# Redesigning an antibody Fv against an ACB domain-containing protein

The target is an ACB domain-containing protein from Heterotrichida.

Target sequence: MAQNFNKAVEVVSDFGKSGQTMTNDQALEIYALFKQGTVGDVNIERPGMFSLTAKAKWDAWNGKKGMSQDDAKAGYVATAKSVLPAEWASQIP

Starting Fv, numbered sequentially along each chain: VH: EVQLQQSGVELVRAGSSVKMSCKASGYTFYFYTDNWVKQRPGQGLEWIGYNDNLLNEIAYNEKFKGKTTLTVDKSSSTAYMQLRSLTSEDSAVYFCARKSDGEDTGFGDYWGQGTTLTVSS VL: DIQMTQIPSSLSASLGDRVSISCRASQDVRNWLNWYQQKPDGTIKLLIYFASRLHSGVPSRFSGSGSGTDYSLTISNLEQEDIATYFCQQTYVSPATFGGGTKLEIK

Backbone model:
Amino acid sequence: MAQNFNKAVEVVSDFGKSGQTMTNDQALEIYALFKQGTVGDVNIERPGMFSLTAKAKWDAWNGKKGMSQDDAKAGYVATAKSVLPAEWASQIP
Amino acid sequence: EVQLQQSGVELVRAGSSVKMSCKASGYTFYFYTDNWVKQRPGQGLEWIGYNDNLLNEIAYNEKFKGKTTLTVDKSSSTAYMQLRSLTSEDSAVYFCARKSDGEDTGFGDYWGQGTTLTVSS
Amino acid sequence: DIQMTQIPSSLSASLGDRVSISCRASQDVRNWLNWYQQKPDGTIKLLIYFASRLHSGVPSRFSGSGSGTDYSLTISNLEQEDIATYFCQQTYVSPATFGGGTKLEIK
């Protein structure tokens, strides 16, 4: 499970490097599960009006509050396999 | 180890353009935001703008919108800032900074070493 | 834009001293107030975020306090390595803005 999570993170990173994109909703879901899996519950304050993207990221992460880190990592793997194009998704066990 | 390696010293003539770089390593560049800051002697630090690599959003301080262009090359994990129509007021040290994921900074937990720009007339 | 006023602009103190630097915002910044250290070689490091939270790896002799428009950075038991310029910064509203800096010297 931890090995599958680390591989999924690597594949998503490589996808980002390729210049291909996800929708904003897909990117925020991936981000939220990454943060919940690596950090746990949101541990920062909701950002002010300086950055709207920081608010969106925080809101997505806060929406995972209470999910265990193991469940978030499993969710990350499943979501990455679901949203990435087949050539990328197939690299995730 | 998180590192932001900036391009070297620039000496350029007034009226020209310059493009400087900030290469990231030791973290997943795609998930982070890059901030840019100008430091002139006597005027302190000024926020220029940011580029959010996940949501592909660029924001500028209104003061810098006509002066600067922020871009990224995700394949090399490198952020770029171009300054156009250079004047002596653009002579400064320019920093990039990574926005924190795990702290309520809203701005930058790791900073590049700075790029010194000198604009000659 | 929110103006950030730091006092004093420069400060001279002895090893082991306790010093405080004031940062006042022109309007409420809701504790979105950071403190940075810039060493003489130009390198910048985060010290304090969200008014009072210590950044990882920063010695506990650094502390931040305040709320609303009035904030301070306190350095206890000054050491030689604390020679630097200190900046406050608000990140509550755009554009993010910095104080003018406080240059600390050890006599």
């Amino acid at each position: 499970m931890a090995q599958n999570f680390n591989k999924a993170v690597e594949v998503v990173s490589d996808f980002g490097k390729s210049g291909q994109t996800m929708t904003n909703d897909q990117a925020l879901e991936i981000y939220a599960l990454f943060k919940q899996g690596t950090v746990g519950d949101v541990n920062i304050e909701r950002p002010g009006m300086f950055s709207l993207t920081a608010k969106a990221k925080w809101d997505a992460w806060n929406g995972k509050k209470g999910m265990s880190q193991d469940d978030a990592k499993a969710g990350y793997v499943a979501t990455a396999k679901s949203v990435l194009p087949a050539e990328w998704a197939s690299q995730i066990p | 180890e998180v590192q932001l390696q900036q391009s070297g010293v620039e000496l350029v003539r007034a009226g020209s353009s310059v493009k400087m770089s900030c290469k990231a390593s030791g973290y997943t560049f795609y998930f982070y935001t890059d901030n840019w800051v100008k430091q002139r002697p006597g005027q302190g630090l000024e926020w220029i703008g940011y580029n959010d690599n996940l949501l592909n959003e660029i924001a500028y301080n209104e003061k810098f919108k006509g002066k600067t262009t922020l871009t990224v090359d995700k394949s090399s994990s490198t952020a770029y800032m171009q300054l156009r129509s250079l004047t002596s007021e653009d002579s400064a040290v320019y920093f990039c900074a990574r926005k924190s994921d795990g702290e309520d900074t809203g701005f930058g937990d790791y900073w590049g070493q700075g790029t010194t720009l000198t604009v000659s007339s | 834009d929110i103006q950030m006023t730091q006092i004093p602009s420069s400060l001279s103190a002895s090893l082991g001293d306790r010093v405080s630097i004031s940062c006042r915002a022109s309007q409420d910044v809701r504790n979105w107030l950071n403190w940075y250290q810039q060493k003489p070689d130009g390198t910048i490091k985060l010290l304090i975020y969200f008014a009072s939270r210590l950044h990882s790896g920063v010695p506990s002799r650094f502390s931040g306090s305040g709320s609303g428009t009035d904030y301070s950075l306190t350095i206890s038991n000054l050491e030689q390595e604390d020679i630097a310029t200190y900046f406050c910064q608000q990140t509550y509203v755009s554009p993010a803005t910095f104080g003018g800096g406080t240059k600390l010297e050890i006599k």

All structures and outcomes here are computed predictions rather than measurements, and real binding may differ.

## Step 1: Heavy-chain D52E/D101G/F107L

In the starting design, our first reference, heavy-chain D52 forms a salt bridge with target K57. Heavy-chain D101 bonds with target Y31 and K35, and heavy-chain F107 rests against target F50.

After D52E/D101G/F107L, the binder is predicted to hold on to the target about as tightly as the reference does. E52 keeps the salt bridge and L107 the packing, while G101 only grazes the target. The aspartate's bonds at 101 may be worth little, or other changes may offset their loss. The reference stays.

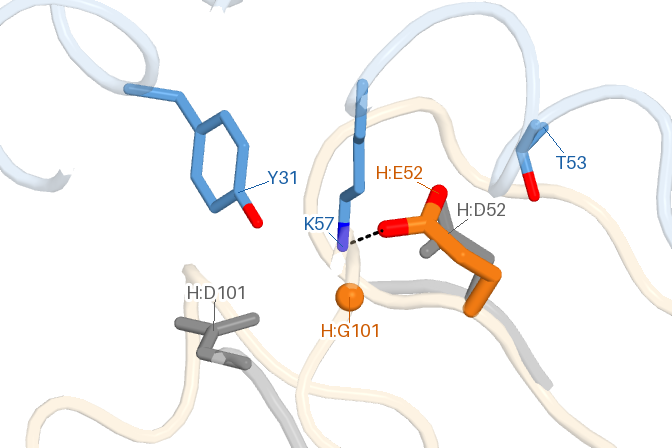
Heavy-chain D101G/D52E near target Y31, T53 and K57, with the old binder overlaid on the new pose, old side chains gray, new ones orange and target residues blue. Only one of the repeated predictions is pictured each time, with dashes for its possible hydrogen bonds; some don't hold up in repeat predictions, and the text doesn't count them.

## Step 2: Heavy-chain E57P

Heavy-chain E57, in CDR-H2, lies against target T53. For the E57P variant, the predicted strength of binding persists. Proline touches the same threonine, suggesting that this contact needs no charge. The replacement is not kept.

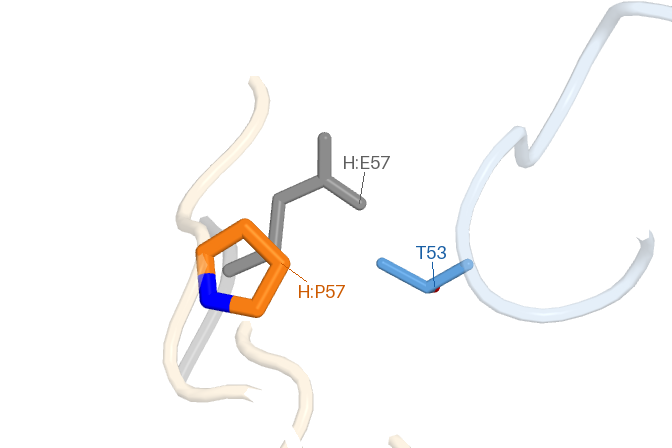
Heavy-chain E57P beside target T53.

## Step 3: Light-chain W32F

Light-chain W32, in CDR-L1, covers target loop residues E45, R46 and P47. Once W32F is introduced, the modelled interaction is essentially unaltered. Phenylalanine meets target R46, P47 and G48, so a smaller aromatic ring seems adequate here. The reference retains tryptophan.

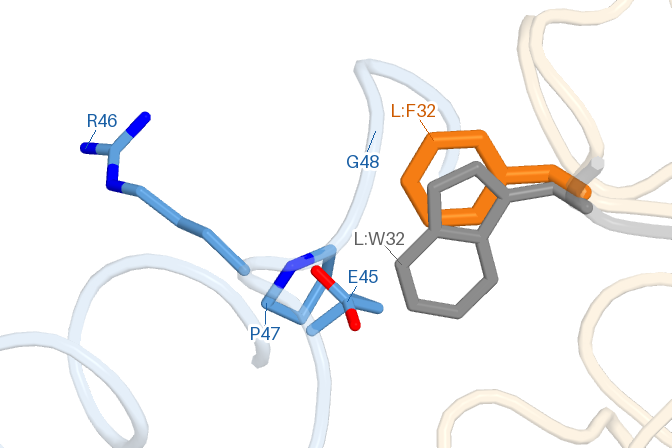
Light-chain W32F along target E45, R46, P47 and G48.

## Step 4: Heavy-chain F107Y

This replacement adds a hydroxyl to heavy-chain F107, the CDR-H3 ring touching target F50. Carrying F107Y, the modelled complex appears as stable as the reference. Tyrosine preserves the contact, and its hydroxyl finds no evident partner on the target. The reference is unchanged.

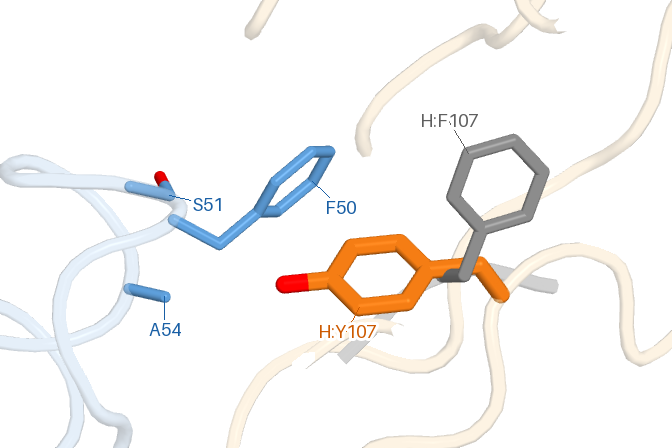
Heavy-chain F107Y near target F50, S51 and A54.

## Step 5: Heavy-chain D52I/L55T and light-chain F50H

Heavy-chain D52 pairs with target K57, heavy-chain L55 touches target N24, L28 and T53, and light-chain F50 leans on target E45.

Scoring the three replacements suggests far poorer predicted binding, and they are dropped. The binder cannot be placed reliably, so there are no new contacts to interpret. Isoleucine cannot form the salt bridge, a plausible cost, but no replacement can be singled out.

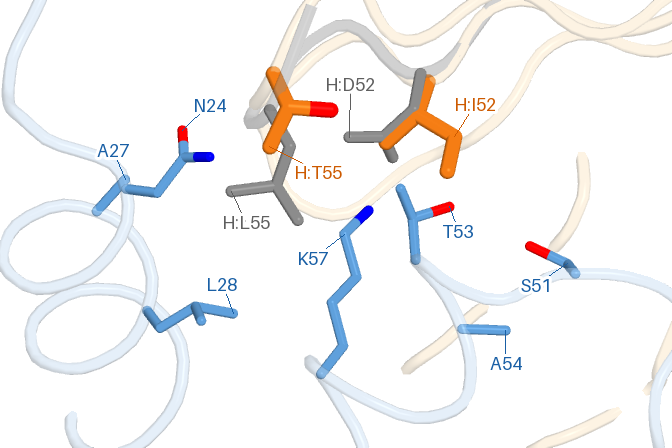
Heavy-chain L55T/D52I, overlaid on the earlier pose, near target N24, L28, T53 and K57.

## Step 6: Heavy-chain L55D and light-chain Y92N

Heavy-chain L55 sits against target N24, L28 and T53. Light-chain Y92, in CDR-L3, touches target G48 and makes backbone hydrogen bonds with target M49 and F50.

Predicted binding after L55D/Y92N is weaker, so the reference stands. The pose shifts: D55 hydrogen-bonds to target T53, and N92 keeps only the bond to target M49. Both positions lose their packing, which these polar contacts probably fail to repay.

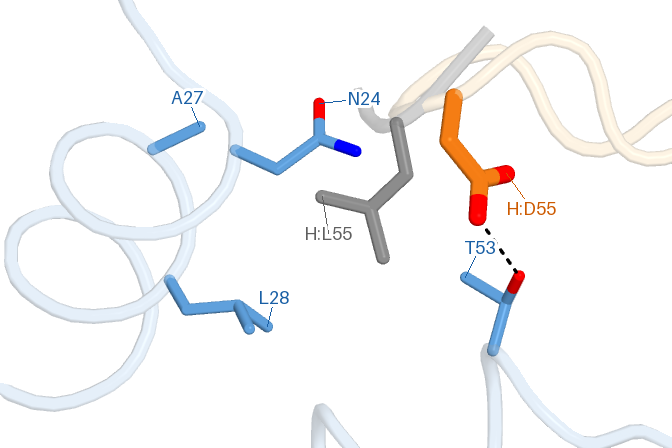
Heavy-chain L55D near target N24, A27, L28 and T53.

## Step 7: Heavy-chain D101E

Heavy-chain D101, in CDR-H3, hydrogen-bonds to target Y31 and forms a salt bridge with target K35. Glutamate carries the same charge one carbon farther out.

After D101E, the binder is expected to hold on to the target more tightly than the reference does. E101 lies against target F34 and keeps a backbone hydrogen bond to target K35, though the aspartate's other bonds go. Elsewhere, heavy-chain D52 gains a hydrogen bond to target T53, and light-chain R53 one to the backbone of target N43. The extra length may let both chains settle better. This variant becomes the reference.

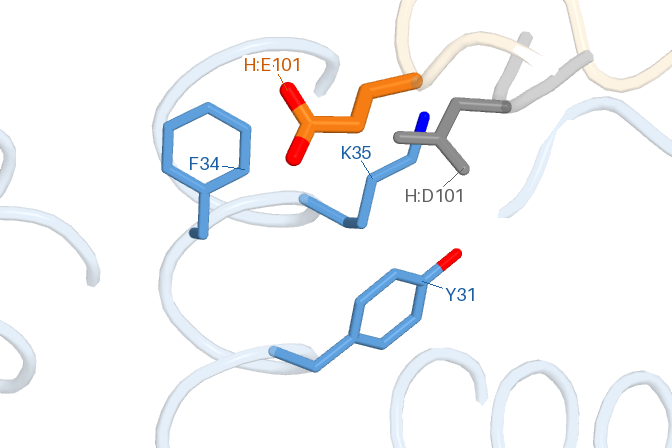
Heavy-chain D101E beside target Y31, F34 and K35.

## Step 8: Heavy-chain E101D/D104S

Heavy-chain E101 contacts target F34 and K35, while heavy-chain D104 forms a salt bridge with that lysine and touches target I44.

For the E101D/D104S variant, the computed strength of binding shrinks. D101 pairs with target K57 instead, S104 only brushes target I44 and E45, and the contacts gained in step 7 disappear. This fits a preference for the longer acid, although losing the charge at 104 may also matter. Neither replacement is kept.

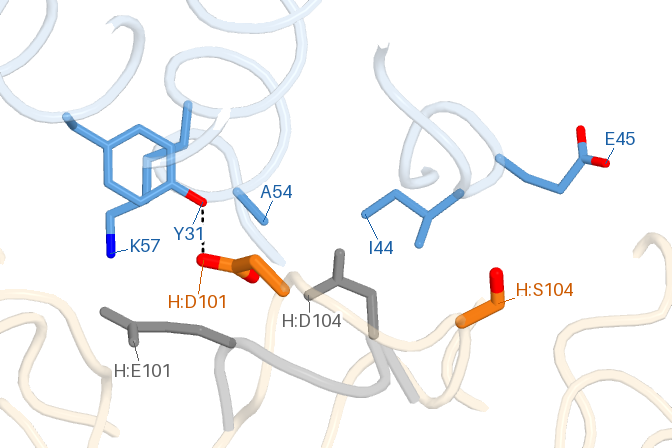
Heavy-chain E101D/D104S near target Y31, I44, E45 and K57, with the old binder overlaid on the new pose.

## Step 9: Heavy-chain Y50L/D52E/L55T

All three positions lie in CDR-H2. Heavy-chain Y50 hydrogen-bonds to target S51, heavy-chain D52 engages target T53 and K57, and heavy-chain L55 touches target N24, L28 and T53.

Once Y50L/D52E/L55T is introduced, the predicted interaction strengthens, giving a new reference. L50 settles against target F50, E52 keeps the salt bridge and hydrogen-bonds to target S51, and T55 hydrogen-bonds to target T53 while still touching it and N24. The loop seems to match nonpolar and polar partners better. L55T also appeared in step 5, a reminder that a group's outcome is no verdict on each member.

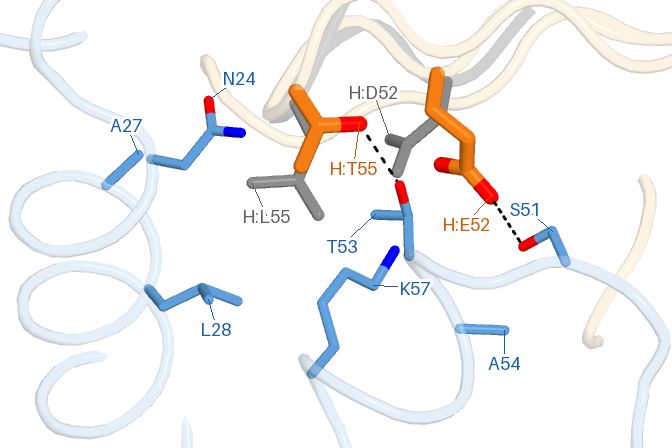
Heavy-chain L55T/D52E near target N24, S51, T53 and K57.

## Step 10: Heavy-chain L50Y

Heavy-chain L50, which touches target F50, returns to tyrosine. Carrying L50Y, the modelled complex appears less stable than the reference. Tyrosine contacts target F50 and regains its hydrogen bond to target S51, while heavy-chain E52 loses its own bond to that serine. The two may compete for one partner. This single reversal shows that the predictions favor leucine in this setting, and it stays.

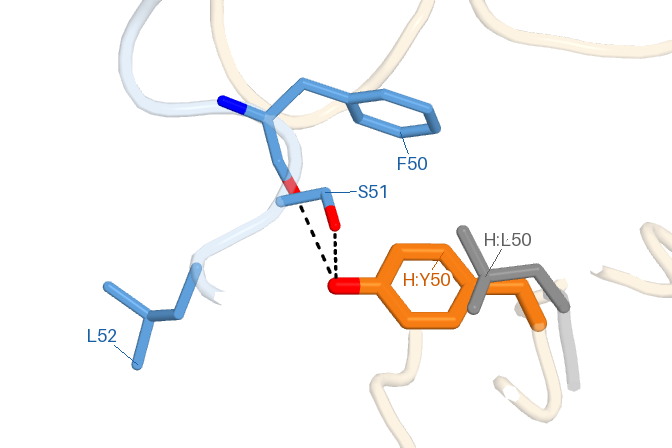
Heavy-chain L50Y beside target F50, S51 and L52.

## Step 11: Heavy-chain F29V/F31I

These CDR-H1 rings lie on the target's helices: heavy-chain F29 against target V9 and F34, and heavy-chain F31 against target I30, Y31 and F34.

Scoring F29V/F31I suggests much poorer predicted binding. V29 makes no lasting contact, and I31 moves to target A27, L28 and K57. The smaller, branched side chains probably cannot fill the hydrophobic patch around target F34, though their separate effects are unknown. Both phenylalanines remain.

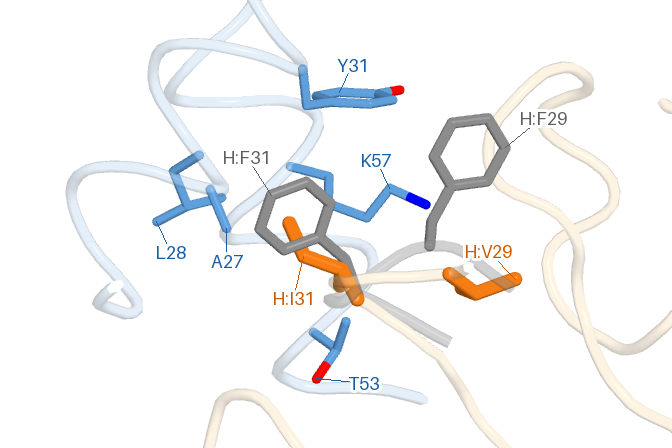
Heavy-chain F31I/F29V with target A27, L28, Y31 and K57, the old binder overlaid on the new pose.

## Step 12: Heavy-chain E103L/F107Y

In CDR-H3, heavy-chain E103 has no consistent partner on the target, and heavy-chain F107 now only skims target F50.

Predicted binding after E103L/F107Y is stronger, and both replacements enter the reference. L103 reaches target F5 and V9, heavy-chain E101 gains a salt bridge with target K35, and Y107 makes no stable contact. Leucine covering a nonpolar surface is the likeliest explanation, since F107Y alone changed little in step 4, but E103L is not tested by itself.

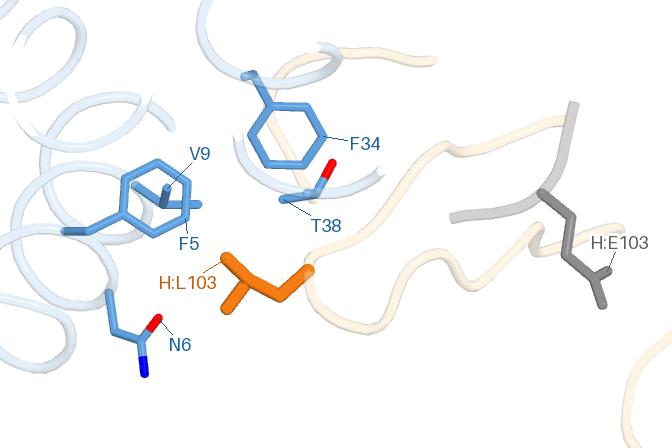
Heavy-chain E103L near target F5, V9 and F34, with the old binder overlaid on the new pose.

## Step 13: Heavy-chain Y30F and light-chain W32F/R53N

Heavy-chain Y30 nestles against target V12, G16 and M22. Light-chain W32 spans target I44 to P47 and hydrogen-bonds to the backbone of target E45, while light-chain R53 bonds to that of target N43.

After these replacements, the binder is predicted to hold on far more loosely than the reference does, so they are discarded. F30 relocates to target A27, F32 keeps most of its packing but lacks the hydrogen bond, and N53 loses touch. Each replacement removes or shortens a hydrogen-bond donor, and the costs may add up. W32F was tolerated in step 3, but the tryptophan had no such bond to lose then.

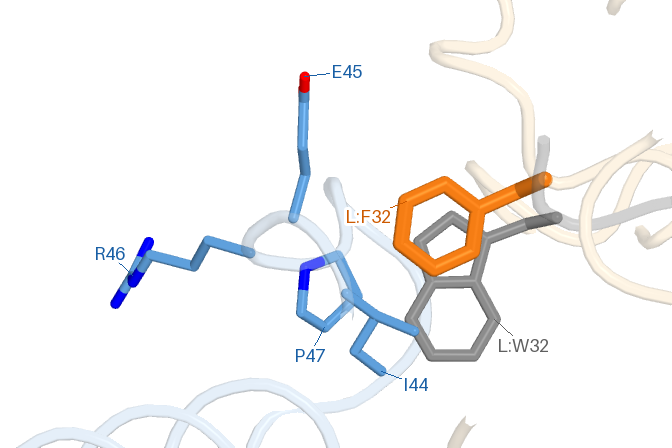
Light-chain W32F along target I44, E45, R46 and P47.

## Step 14: Heavy-chain L103Y and light-chain W32N/Y92S

Heavy-chain L103 touches target F5 and V9, while light-chain W32 and Y92 together cover the target loop from I44 to G48.

For this variant, the expected strength of binding shrinks sharply, and the reference holds. Y103 lies against target N43 instead, N32 has no regular contact, and S92 scarcely reaches target F50. Stripping two broad rings from the target loop probably hurts, as may leaving the helical patch.

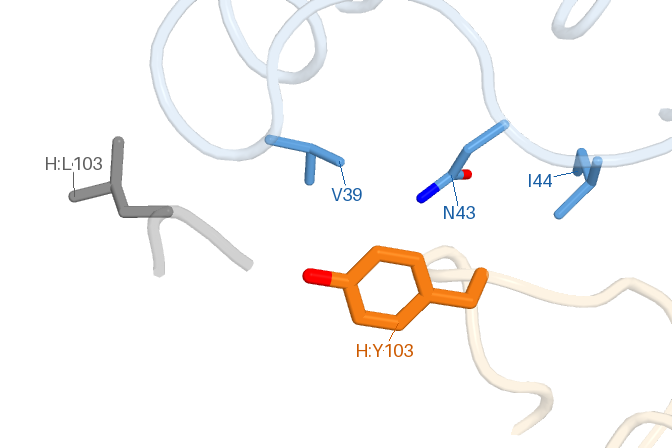
Heavy-chain L103Y near target V39, N43 and I44, with the old binder overlaid on the new pose.

## Step 15: Heavy-chain F31H/T55D and light-chain Y92W

Heavy-chain F31 contacts target I30, Y31 and F34, heavy-chain T55 meets target N24 and T53, and light-chain Y92 covers target P47 and G48.

Once all three replacements are introduced, the computed interaction weakens, and none is kept. H31 touches target Y31 and K57 but leaves I30 and F34, D55 retains only the hydrogen bond to target T53, and W92 preserves the loop packing. Heavy-chain E52 also loses its salt bridge. Reduced packing by the more polar heavy-chain residues is a plausible cause, echoing steps 6 and 11.

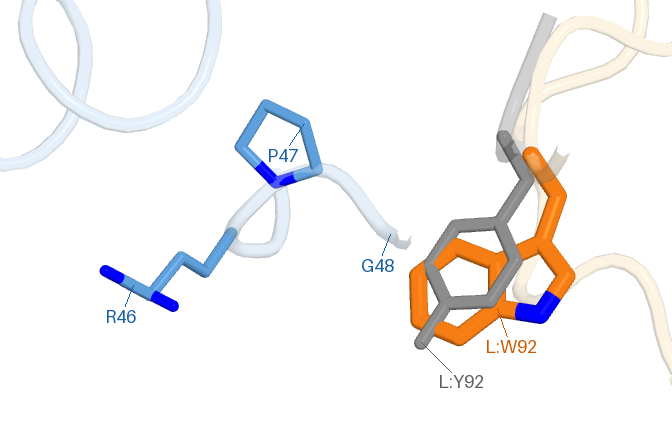
Light-chain Y92W beside target R46, P47 and G48.

## Step 16: Heavy-chain G26A/Y30V/T55S

Heavy-chain G26 lightly touches target K17, heavy-chain Y30 sits against target V12, G16 and M22, and heavy-chain T55 contacts target N24 and T53.

Carrying G26A/Y30V/T55S, the modelled complex appears far less stable than the reference, which stays. No trustworthy pose emerges, so contacts cannot explain the result. Losing the large ring at position 30 is one possible cause.

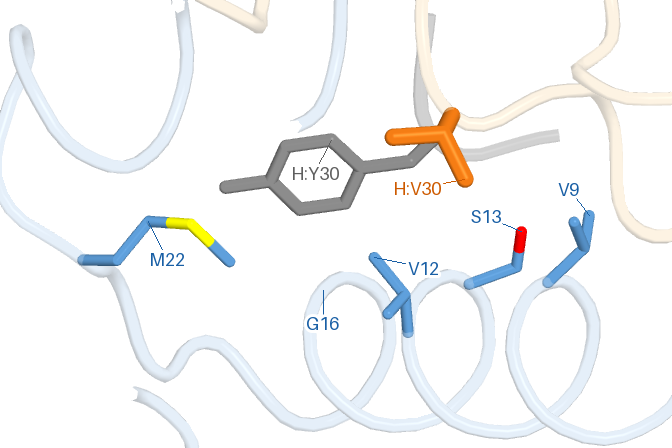
Heavy-chain Y30V, overlaid on the earlier pose, near target V12, S13, G16 and M22.

## The final design

The best design comes from step 12 and is predicted to bind far better than the start. It carries heavy-chain Y50L/D52E/L55T/D101E/E103L/F107Y, with the light chain unchanged.

Final sequence: VH: EVQLQQSGVELVRAGSSVKMSCKASGYTFYFYTDNWVKQRPGQGLEWIGLNENLTNEIAYNEKFKGKTTLTVDKSSSTAYMQLRSLTSEDSAVYFCARKSEGLDTGYGDYWGQGTTLTVSS VL: DIQMTQIPSSLSASLGDRVSISCRASQDVRNWLNWYQQKPDGTIKLLIYFASRLHSGVPSRFSGSGSGTDYSLTISNLEQEDIATYFCQQTYVSPATFGGGTKLEIK

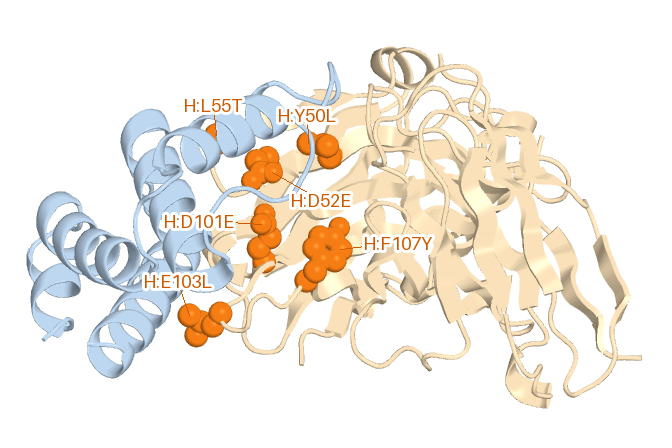
The final complex, with the target pale blue, the binder pale orange and side chains that differ from the start as orange spheres.

## What this target wants from a binder

On the target's helices, the predictions favor broad hydrophobic cover: aromatic rings at heavy-chain 29, 30 and 31, and probably leucine at heavy-chain 103 against target F5 and V9. They also favor acids facing target K35 and K57. Glutamate outperforms aspartate at heavy-chain 101, while either can make the salt bridge from heavy-chain 52. Nearby, threonine at heavy-chain 55 combines packing with a hydrogen bond to target T53.

Along the target loop from N43 to S51, the favored design places aromatic rings at light-chain 32 and 92, arginine at light-chain 53, and leucine at heavy-chain 50 against target F50. Heavy-chain 107 appears tolerant, as does heavy-chain 57 in the starting design.

The predictions argue against trading the CDR-H1 or light-chain rings for small or polar side chains, placing aspartate at heavy-chain 55, or removing the acid at heavy-chain 52. These cautions come from combined replacements, so each is less certain than the preferences at heavy-chain 50 and 101, which are tested singly.